User: The target is UPF0102 protein HUU16_20355 from an Omnitrophica bacterium.

Target sequence: MVRRYLTGKGLAILEQNFHTPRGEIDLIARDEATLVFIEVKMRRGNAHGAPAEAVDGRKRRRMLLAALEYLSGFPDSCDCRFDVIALAVDPQGLARLDHFPNAFEATGEDLP

Starting nanobody, numbered sequentially: QVQLQESGGGLVQAGGSLRLSCTASGRTLSNSIRGWFRQAPGKEREFVATVSSSGGTTDYADSVKGRFTISRDNAKNTVYLQMNSLKPEDTAVYYCAALFLIRSSRRPYGLYWGQGTQVTVSS

Predicted structure:
Amino acid sequence: MVRRYLTGKGLAILEQNFHTPRGEIDLIARDEATLVFIEVKMRRGNAHGAPAEAVDGRKRRRMLLAALEYLSGFPDSCDCRFDVIALAVDPQGLARLDHFPNAFEATGEDLP
Amino acid sequence: QVQLQESGGGLVQAGGSLRLSCTASGRTLSNSIRGWFRQAPGKEREFVATVSSSGGTTDYADSVKGRFTISRDNAKNTVYLQMNSLKPEDTAVYYCAALFLIRSSRRPYGLYWGQGTQVTVSS
């Protein structure tokens, strides 16, 4: 479902479940010249209160370090972004996907 | 637009010390993760150390823990790698890296690499 959504948006999927001792990234994709690092999370049953795109500071740092290690294989400078995809099942049992591009920027917080 | 310049490499005897510096130009990198990677001949570039934007959180490869210290001076836009108790297996080209926040709606993060500085540890 997530891979089909991303491909339908014109993104090329490069990696899945990328892991290092310092962190992990669920999906890595390319949107033209931009690398897109993606966290896939299951939305909790509460549609109110917590923003679907929220990523805590420890998880954010783990993703940033994993992205840096991934990019060490590509010595050229590049631009990148960090997205969140939230998955939920509605009361009818249907899957729903919300995509939040640049989710790390929504808070305006400095890099951990 | 951002350029990273390493310095401080050279030839040193085993057991010796070197201090690498990496100064950024083109923009202030206070809001960045700074790091060092290294590449020995015939090997892939490997992680050495990182430091958070505040300088308060560091991470090290197991092979360098206790011998290497990363630090940063945001006023000088510079990151350092103090390398003590050097071993022949530390011989490599050392690259500094910056993953920094641009705060652009389209391209919020930039990744930059330095040109590298050679460290050679003789026995």
């Amino acid at each position: 479902m997530v891979r089909r959504y991303l491909t339908g948006k014109g993104l090329a999927i490069l990696e899945q479940n990328f892991h290092t001792p310092r962190g992990e990234i669920d999906l890595i994709a390319r949107d033209e010249a931009t690398l897109v690092f993606i966290e896939v999370k299951m939305r909790r049953g509460n549609a109110h209160g917590a923003p679907a795109e929220a990523v805590d500071g420890r998880k954010r740092r783990r993703m940033l370090l994993a992205a840096l290690e991934y990019l060490s294989g590509f010595p050229d400078s590049c631009d990148c972004r960090f997205d969140v995809i939230a998955l939920a099942v509605d009361p009818q049992g249907l899957a729903r996907l919300d995509h939040f591009p640049n989710a790390f920027e929504a808070t305006g917080e400095d890099l951990p | 637009q951002v350029q990273l310049q390493e310095s401080g490499g050279g030839l040193v005897q085993a057991g010796g010390s070197l201090r690498l510096s990496c100064t950024a130009s083109g923009r202030t990198l206070s809001n960045s993760i700074r790091g060092w990677f290294r590449q020995a001949p015939g090997k892939e570039r490997e992680f050495v150390a990182t430091v958070s934007s505040s300088g308060g959180t560091t991470d090290y490869a197991d092979s360098v823990k206790g011998r290497f210290t990363i630090s940063r001076d945001n006023a000088k836009n510079t990151v350092y790698l103090q390398m003590n108790s050097l071993k022949p297996e530390d011989t490599a080209v050392y690259y500094c890296a910056a993953l920094f926040l641009i705060r652009s709606s389209r391209r919020p993060y930039g990744l930059y690499w330095g040109q590298g500085t050679q460290v050679t540890v003789s026995s």

Reply: All structures here, and each mutation's effect on binding, are computed rather than measured.

User: What does R103D/P108I do in the nanobody's CDR3?

Reply: R103 grazes the target's C-terminal tail, and P108 rests against target R81, N102 and E105. Predicted binding is essentially unchanged, so the starting design remains the template. D103 makes no lasting contact, while I108 meets target D79 and R81, apparently an even trade.

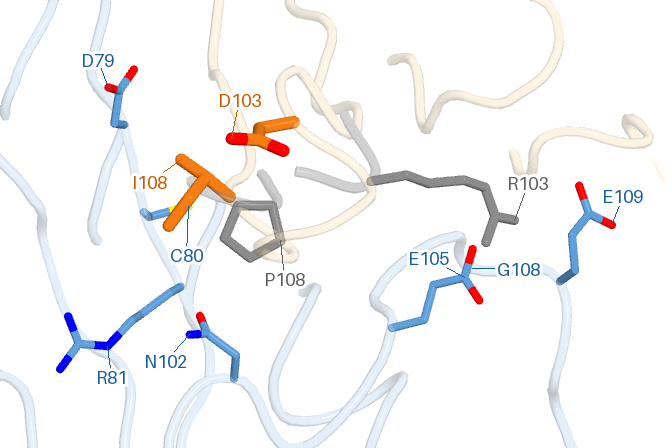
P108I and R103D near target D79, R81 and N102, with old side chains gray, new ones orange and target residues blue. Throughout, dashed lines are the polar contacts of just the one model drawn; the description keeps to bonds found in a majority of the models.

User: And T57I/P108I?

Reply: T57, in CDR2, touches target R61, and P108 has the contacts just described. This pair is predicted to boost binding and becomes the template. I57 reaches target R61, E109 and D110, while I108 makes only glancing contact. The pose shifts, and binder I33 forms a backbone hydrogen bond with target A106. Closer engagement of this stretch of the tail may explain the gain, though neither mutation is tested alone.

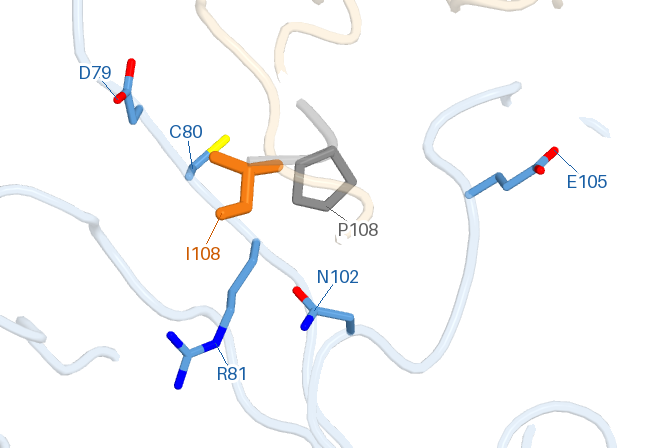
P108I beside target D79, C80, R81 and N102.

User: What about S32L/S53A/Y109L?

Reply: S32 brushes the target's tail, and S53 hydrogen-bonds to target T107 and E109. Y109 lies against target F82 and bonds to the backbones of C80 and A106. Predicted binding is much weaker. L109 keeps target C80 and F82 but loses A106, and L32 and A53 only skim the tail, so lost hydrogen bonds probably contribute.

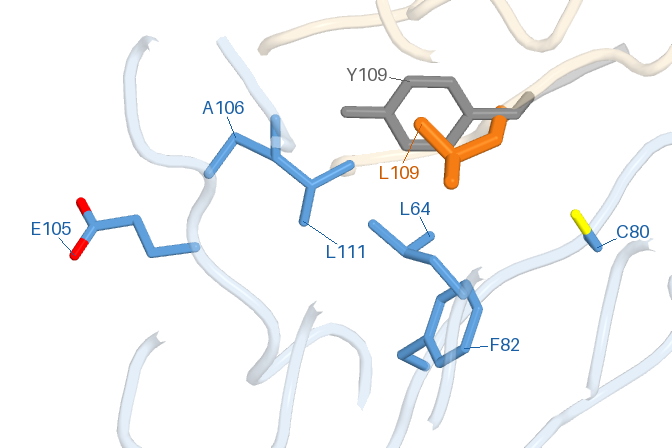
Y109L among target C80, F82, E105 and A106.

User: How does N31V/R103S fare?

Reply: N31 lightly touches target A106 and T107, and R103 has no stable partner. Predicted binding holds level, and the template stays. V31 and S103 are just as uninvolved, which likely explains the tolerance.

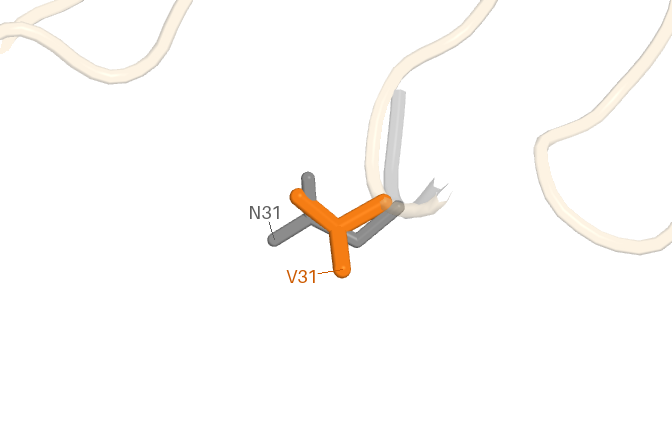
N31V, with no target residue near enough to show.

User: What happens with S52T/D59A?

Reply: S52 contacts target G108 and hydrogen-bonds to E109, while D59 forms a salt bridge with target R61. The variant is predicted to diminish binding. T52 keeps its hydrogen bond but loses the close fit, and uncharged A59 retains only target L65. Either loss could be responsible.

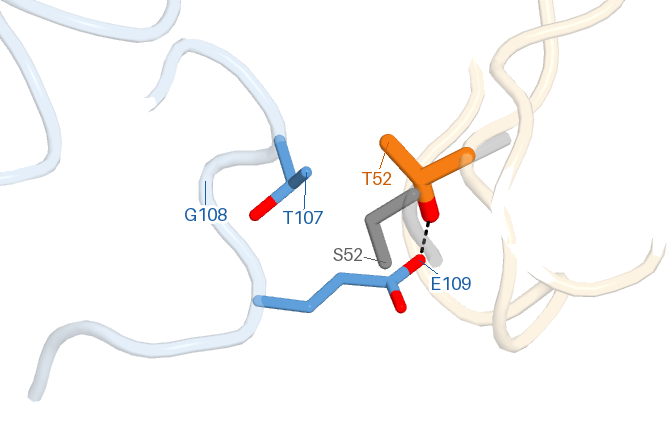
S52T beside target T107, G108 and E109.

User: And I33T/Y109F/L111P?

Reply: I33 contacts target L68, A106 and G108, Y109 links target C80 and F82 to the tail, and L111 meets target L71, S77 and C78. Predicted binding is about the same, leaving the template in place. In a shifted pose, T33 bonds to target T107, F109 moves to target S77 through D79, and P111, lacking an amide hydrogen, loses the bond to target C78. A new salt bridge from binder R107 to target D79 may help compensate.

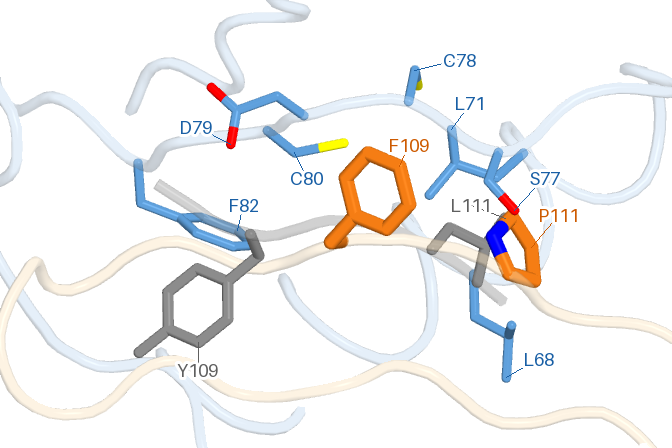
Y109F and L111P near target L71, S77, C78 and D79.

User: What comes of Y109R/G110F?

Reply: Y109 sits against target F82, E105 and A106, and G110 grazes target C78 and D79. Predicted binding is far weaker. No reliable pose emerges, so contacts cannot explain the drop.

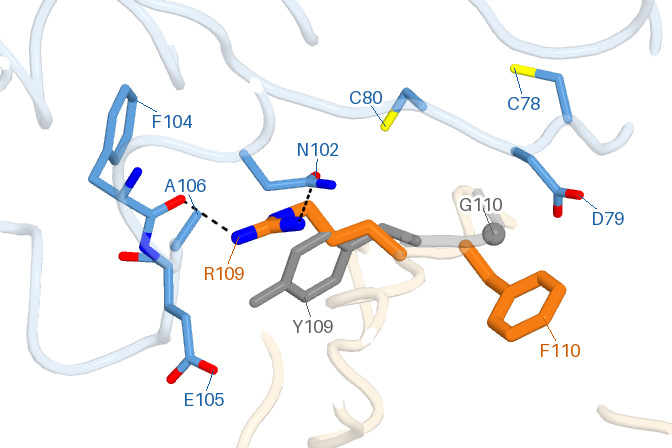
Y109R and G110F with target C78, D79, C80 and A106.

User: How about R106W/R107H?

Reply: R106 bonds through its backbone to target N102, and R107 bonds to the backbones of target N102 and A103. These mutations are predicted to diminish binding. W106 keeps its bond, but H107 exchanges those of R107 for one to target A106. Binder I33 also loses its hold on target L68, A106 and G108, a plausible cost.

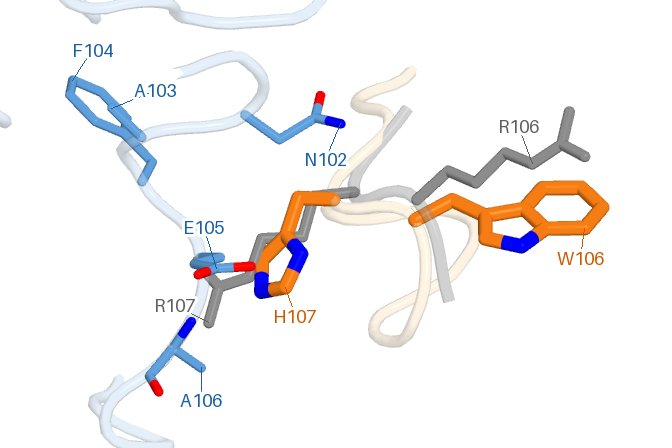
R107H and R106W along target N102 through A106.

User: What does S54H/Y109K do?

Reply: S54 hydrogen-bonds to target E109, and Y109 holds target C80, F82 and A106. Predicted binding is weaker. H54 keeps the backbone bond but not the side-chain one, and K109 merely brushes target D79. Lysine probably suits the hydrophobic surface around F82 poorly, although its effect is not isolated.

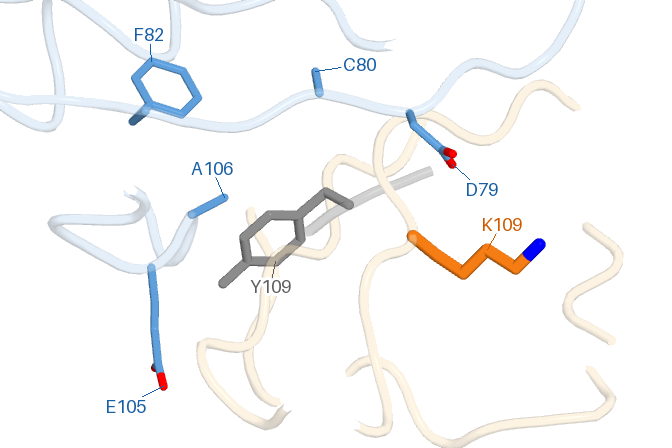
Y109K near target D79, C80, F82 and A106.

User: And S53Y/R107G?

Reply: S53 bonds to target T107 and E109, and R107 lies along target N102 through E105. The combination is predicted to diminish binding. Both new residues make only faint contact, and binder I33 and S52 lose target G108. Bulky tyrosine may displace the tail, or the missing arginine may matter.

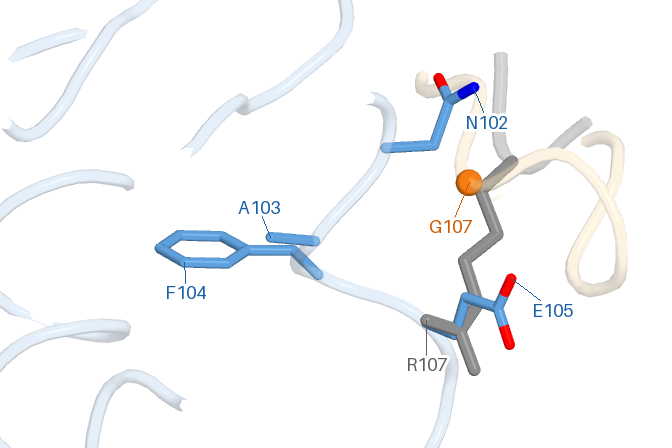
R107G beside target N102, A103, F104 and E105.

User: What about S32V/R107G/G110T?

Reply: S32 skims target A106 and T107, R107 bonds to target N102 and A103, and G110 grazes target C78 and D79. Predicted binding is stronger, making this the template. V32 and G107 touch little, but T110 hydrogen-bonds to the backbone of target C78, which binder L111 releases. Binder I33 adds a backbone bond to target T107. These bonds may underlie the joint gain, and since R107 is dispensable here, S53Y looks the likelier problem in the previous variant.

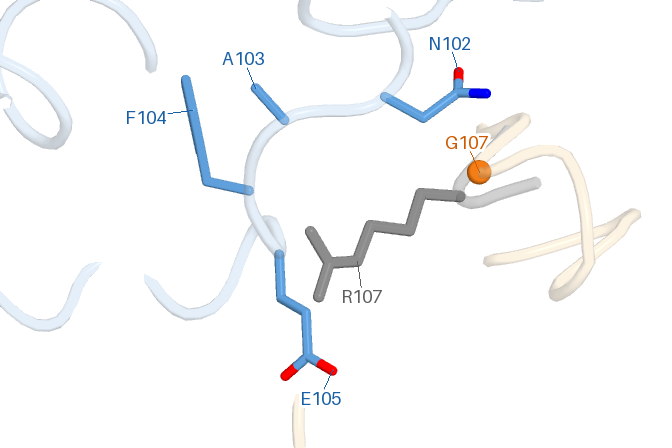
R107G with target N102 through E105.

User: How does S30G/S52G/L111F fare?

Reply: S30 has no lasting contact, S52 holds target G108 and E109, and L111 rests against target L68 and L71. Predicted binding comes out weaker. F111 retains both leucines, while neither glycine engages the target. Losing the serine's bond to E109 is a plausible cause.

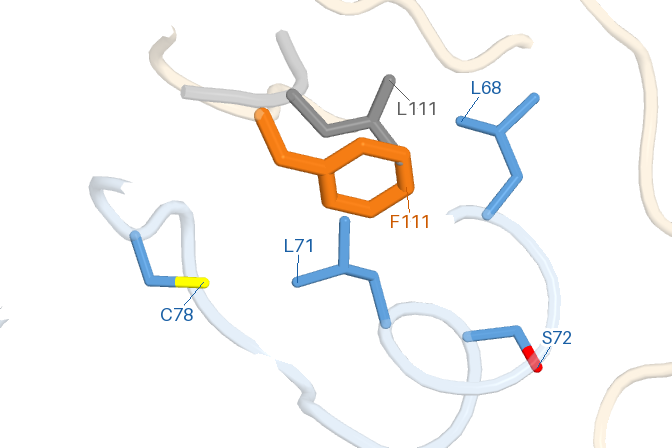
L111F near target L68, L71, S72 and C78.

User: And R103N/R106K/Y109H?

Reply: In this template R103 forms a salt bridge with target D79, R106 bonds to target N102, and Y109 holds target C80, F82 and A106. The variant is predicted to preserve binding and is not carried forward. N103 loses the bridge, but K106 keeps the backbone bond and H109 reproduces tyrosine's contacts, perhaps because it too offers a ring capable of hydrogen bonding.

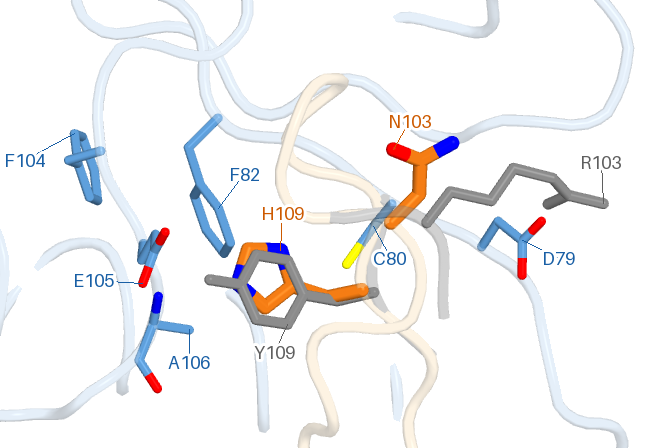
Y109H and R103N near target D79, C80, F82 and A106.

User: What happens with D59N/L111Y?

Reply: D59 pairs with target R61, and L111 contacts target L68, L71 and S77. This is predicted to diminish binding sharply. Neutral N59 loses the salt bridge, while Y111 leaves target L68 and bonds to the backbones of F74 and D76. Those new bonds seemingly cannot offset the lost ionic and hydrophobic contacts.

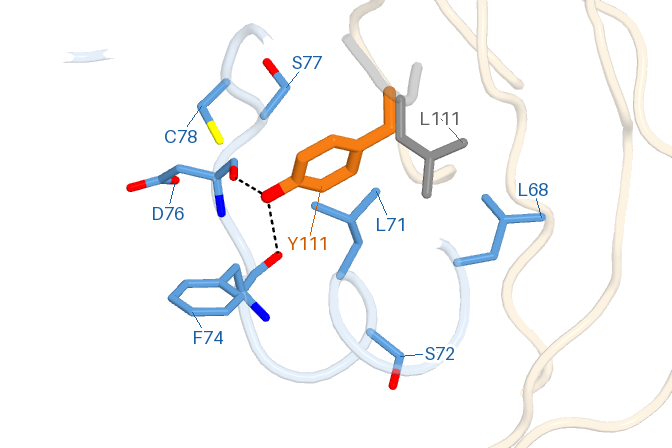
L111Y among target L68, L71, F74 and D76.

User: What about V32W/D59M?

Reply: V32 brushes target A106 and T107, and D59 meets target R61 and L65. Predicted binding is much weaker. M59 touches both residues but offers no charge. W32 remains peripheral, yet neighboring I33 loses its backbone bonds to the target's tail. Both the missing bridge and the loosened tail may contribute.

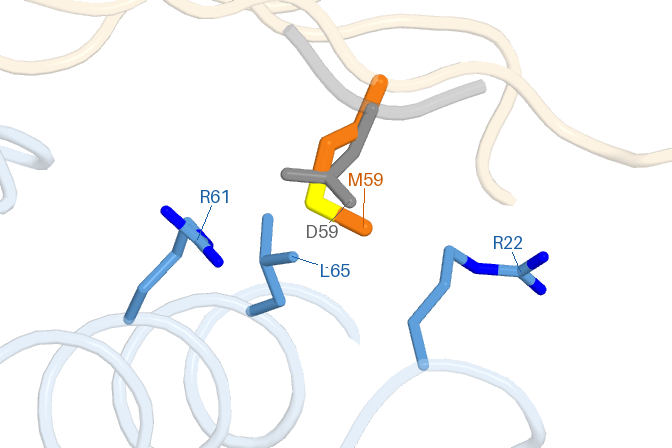
D59M beside target R22, R61 and L65.

User: And S52G/S54H/Y109F?

Reply: Both serines hydrogen-bond to target E109, and Y109 bonds to the backbone of target A106. The mutations are predicted to diminish binding. G52 and H54 make only slight contact, while F109 keeps target C80 and F82 but loses A106. Removing these hydroxyls likely loosens the tail.

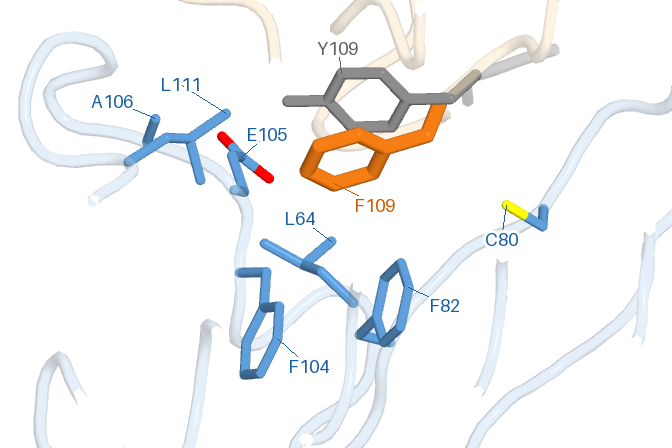
Y109F near target C80, F82, F104 and A106.

User: Which design is best overall, and what does this target want?

Reply: The best carries S32V/T57I/R107G/P108I/G110T. Its predicted binding is stronger than the starting nanobody's, with moderate confidence in the modelled interface.

Its sequence: QVQLQESGGGLVQAGGSLRLSCTASGRTLSNVIRGWFRQAPGKEREFVATVSSSGGITDYADSVKGRFTISRDNAKNTVYLQMNSLKPEDTAVYYCAALFLIRSSRGIYTLYWGQGTQVTVSS

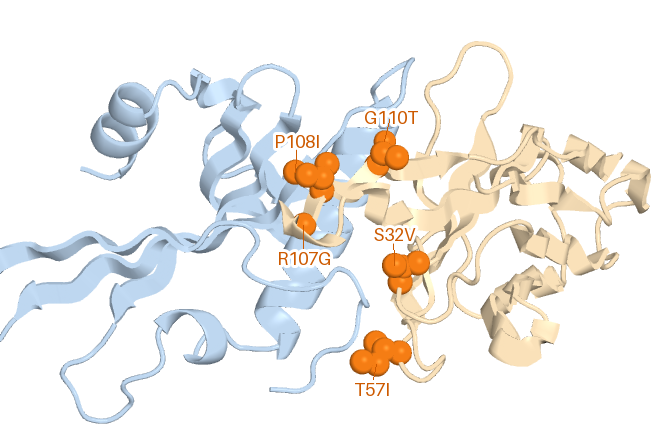
The final complex, with the target pale blue, the binder pale orange and mutated side chains as orange spheres.

The predictions favor a binder that holds the target's tail through hydrogen bonds. The backbone of binder I33 pairs with target A106 and T107, and small, polar S52, S53 and S54 bond to target E109, with hydrophobic I57 alongside. They also favor acidic D59 opposite target R61.

In CDR3, they favor a hydrogen-bonding ring at 109, tyrosine or histidine, against target F82 and A106. The best design also places T110 by the backbone of target C78 and aliphatic L111 against target L68 and L71. Binder positions 31 and 103 appear tolerant.

Because mutations come in groups, these preferences are inferences. The predictions argue against neutralizing D59, replacing the serines at 52 to 54, putting leucine or a positive charge at 109, or placing an aromatic ring at 111.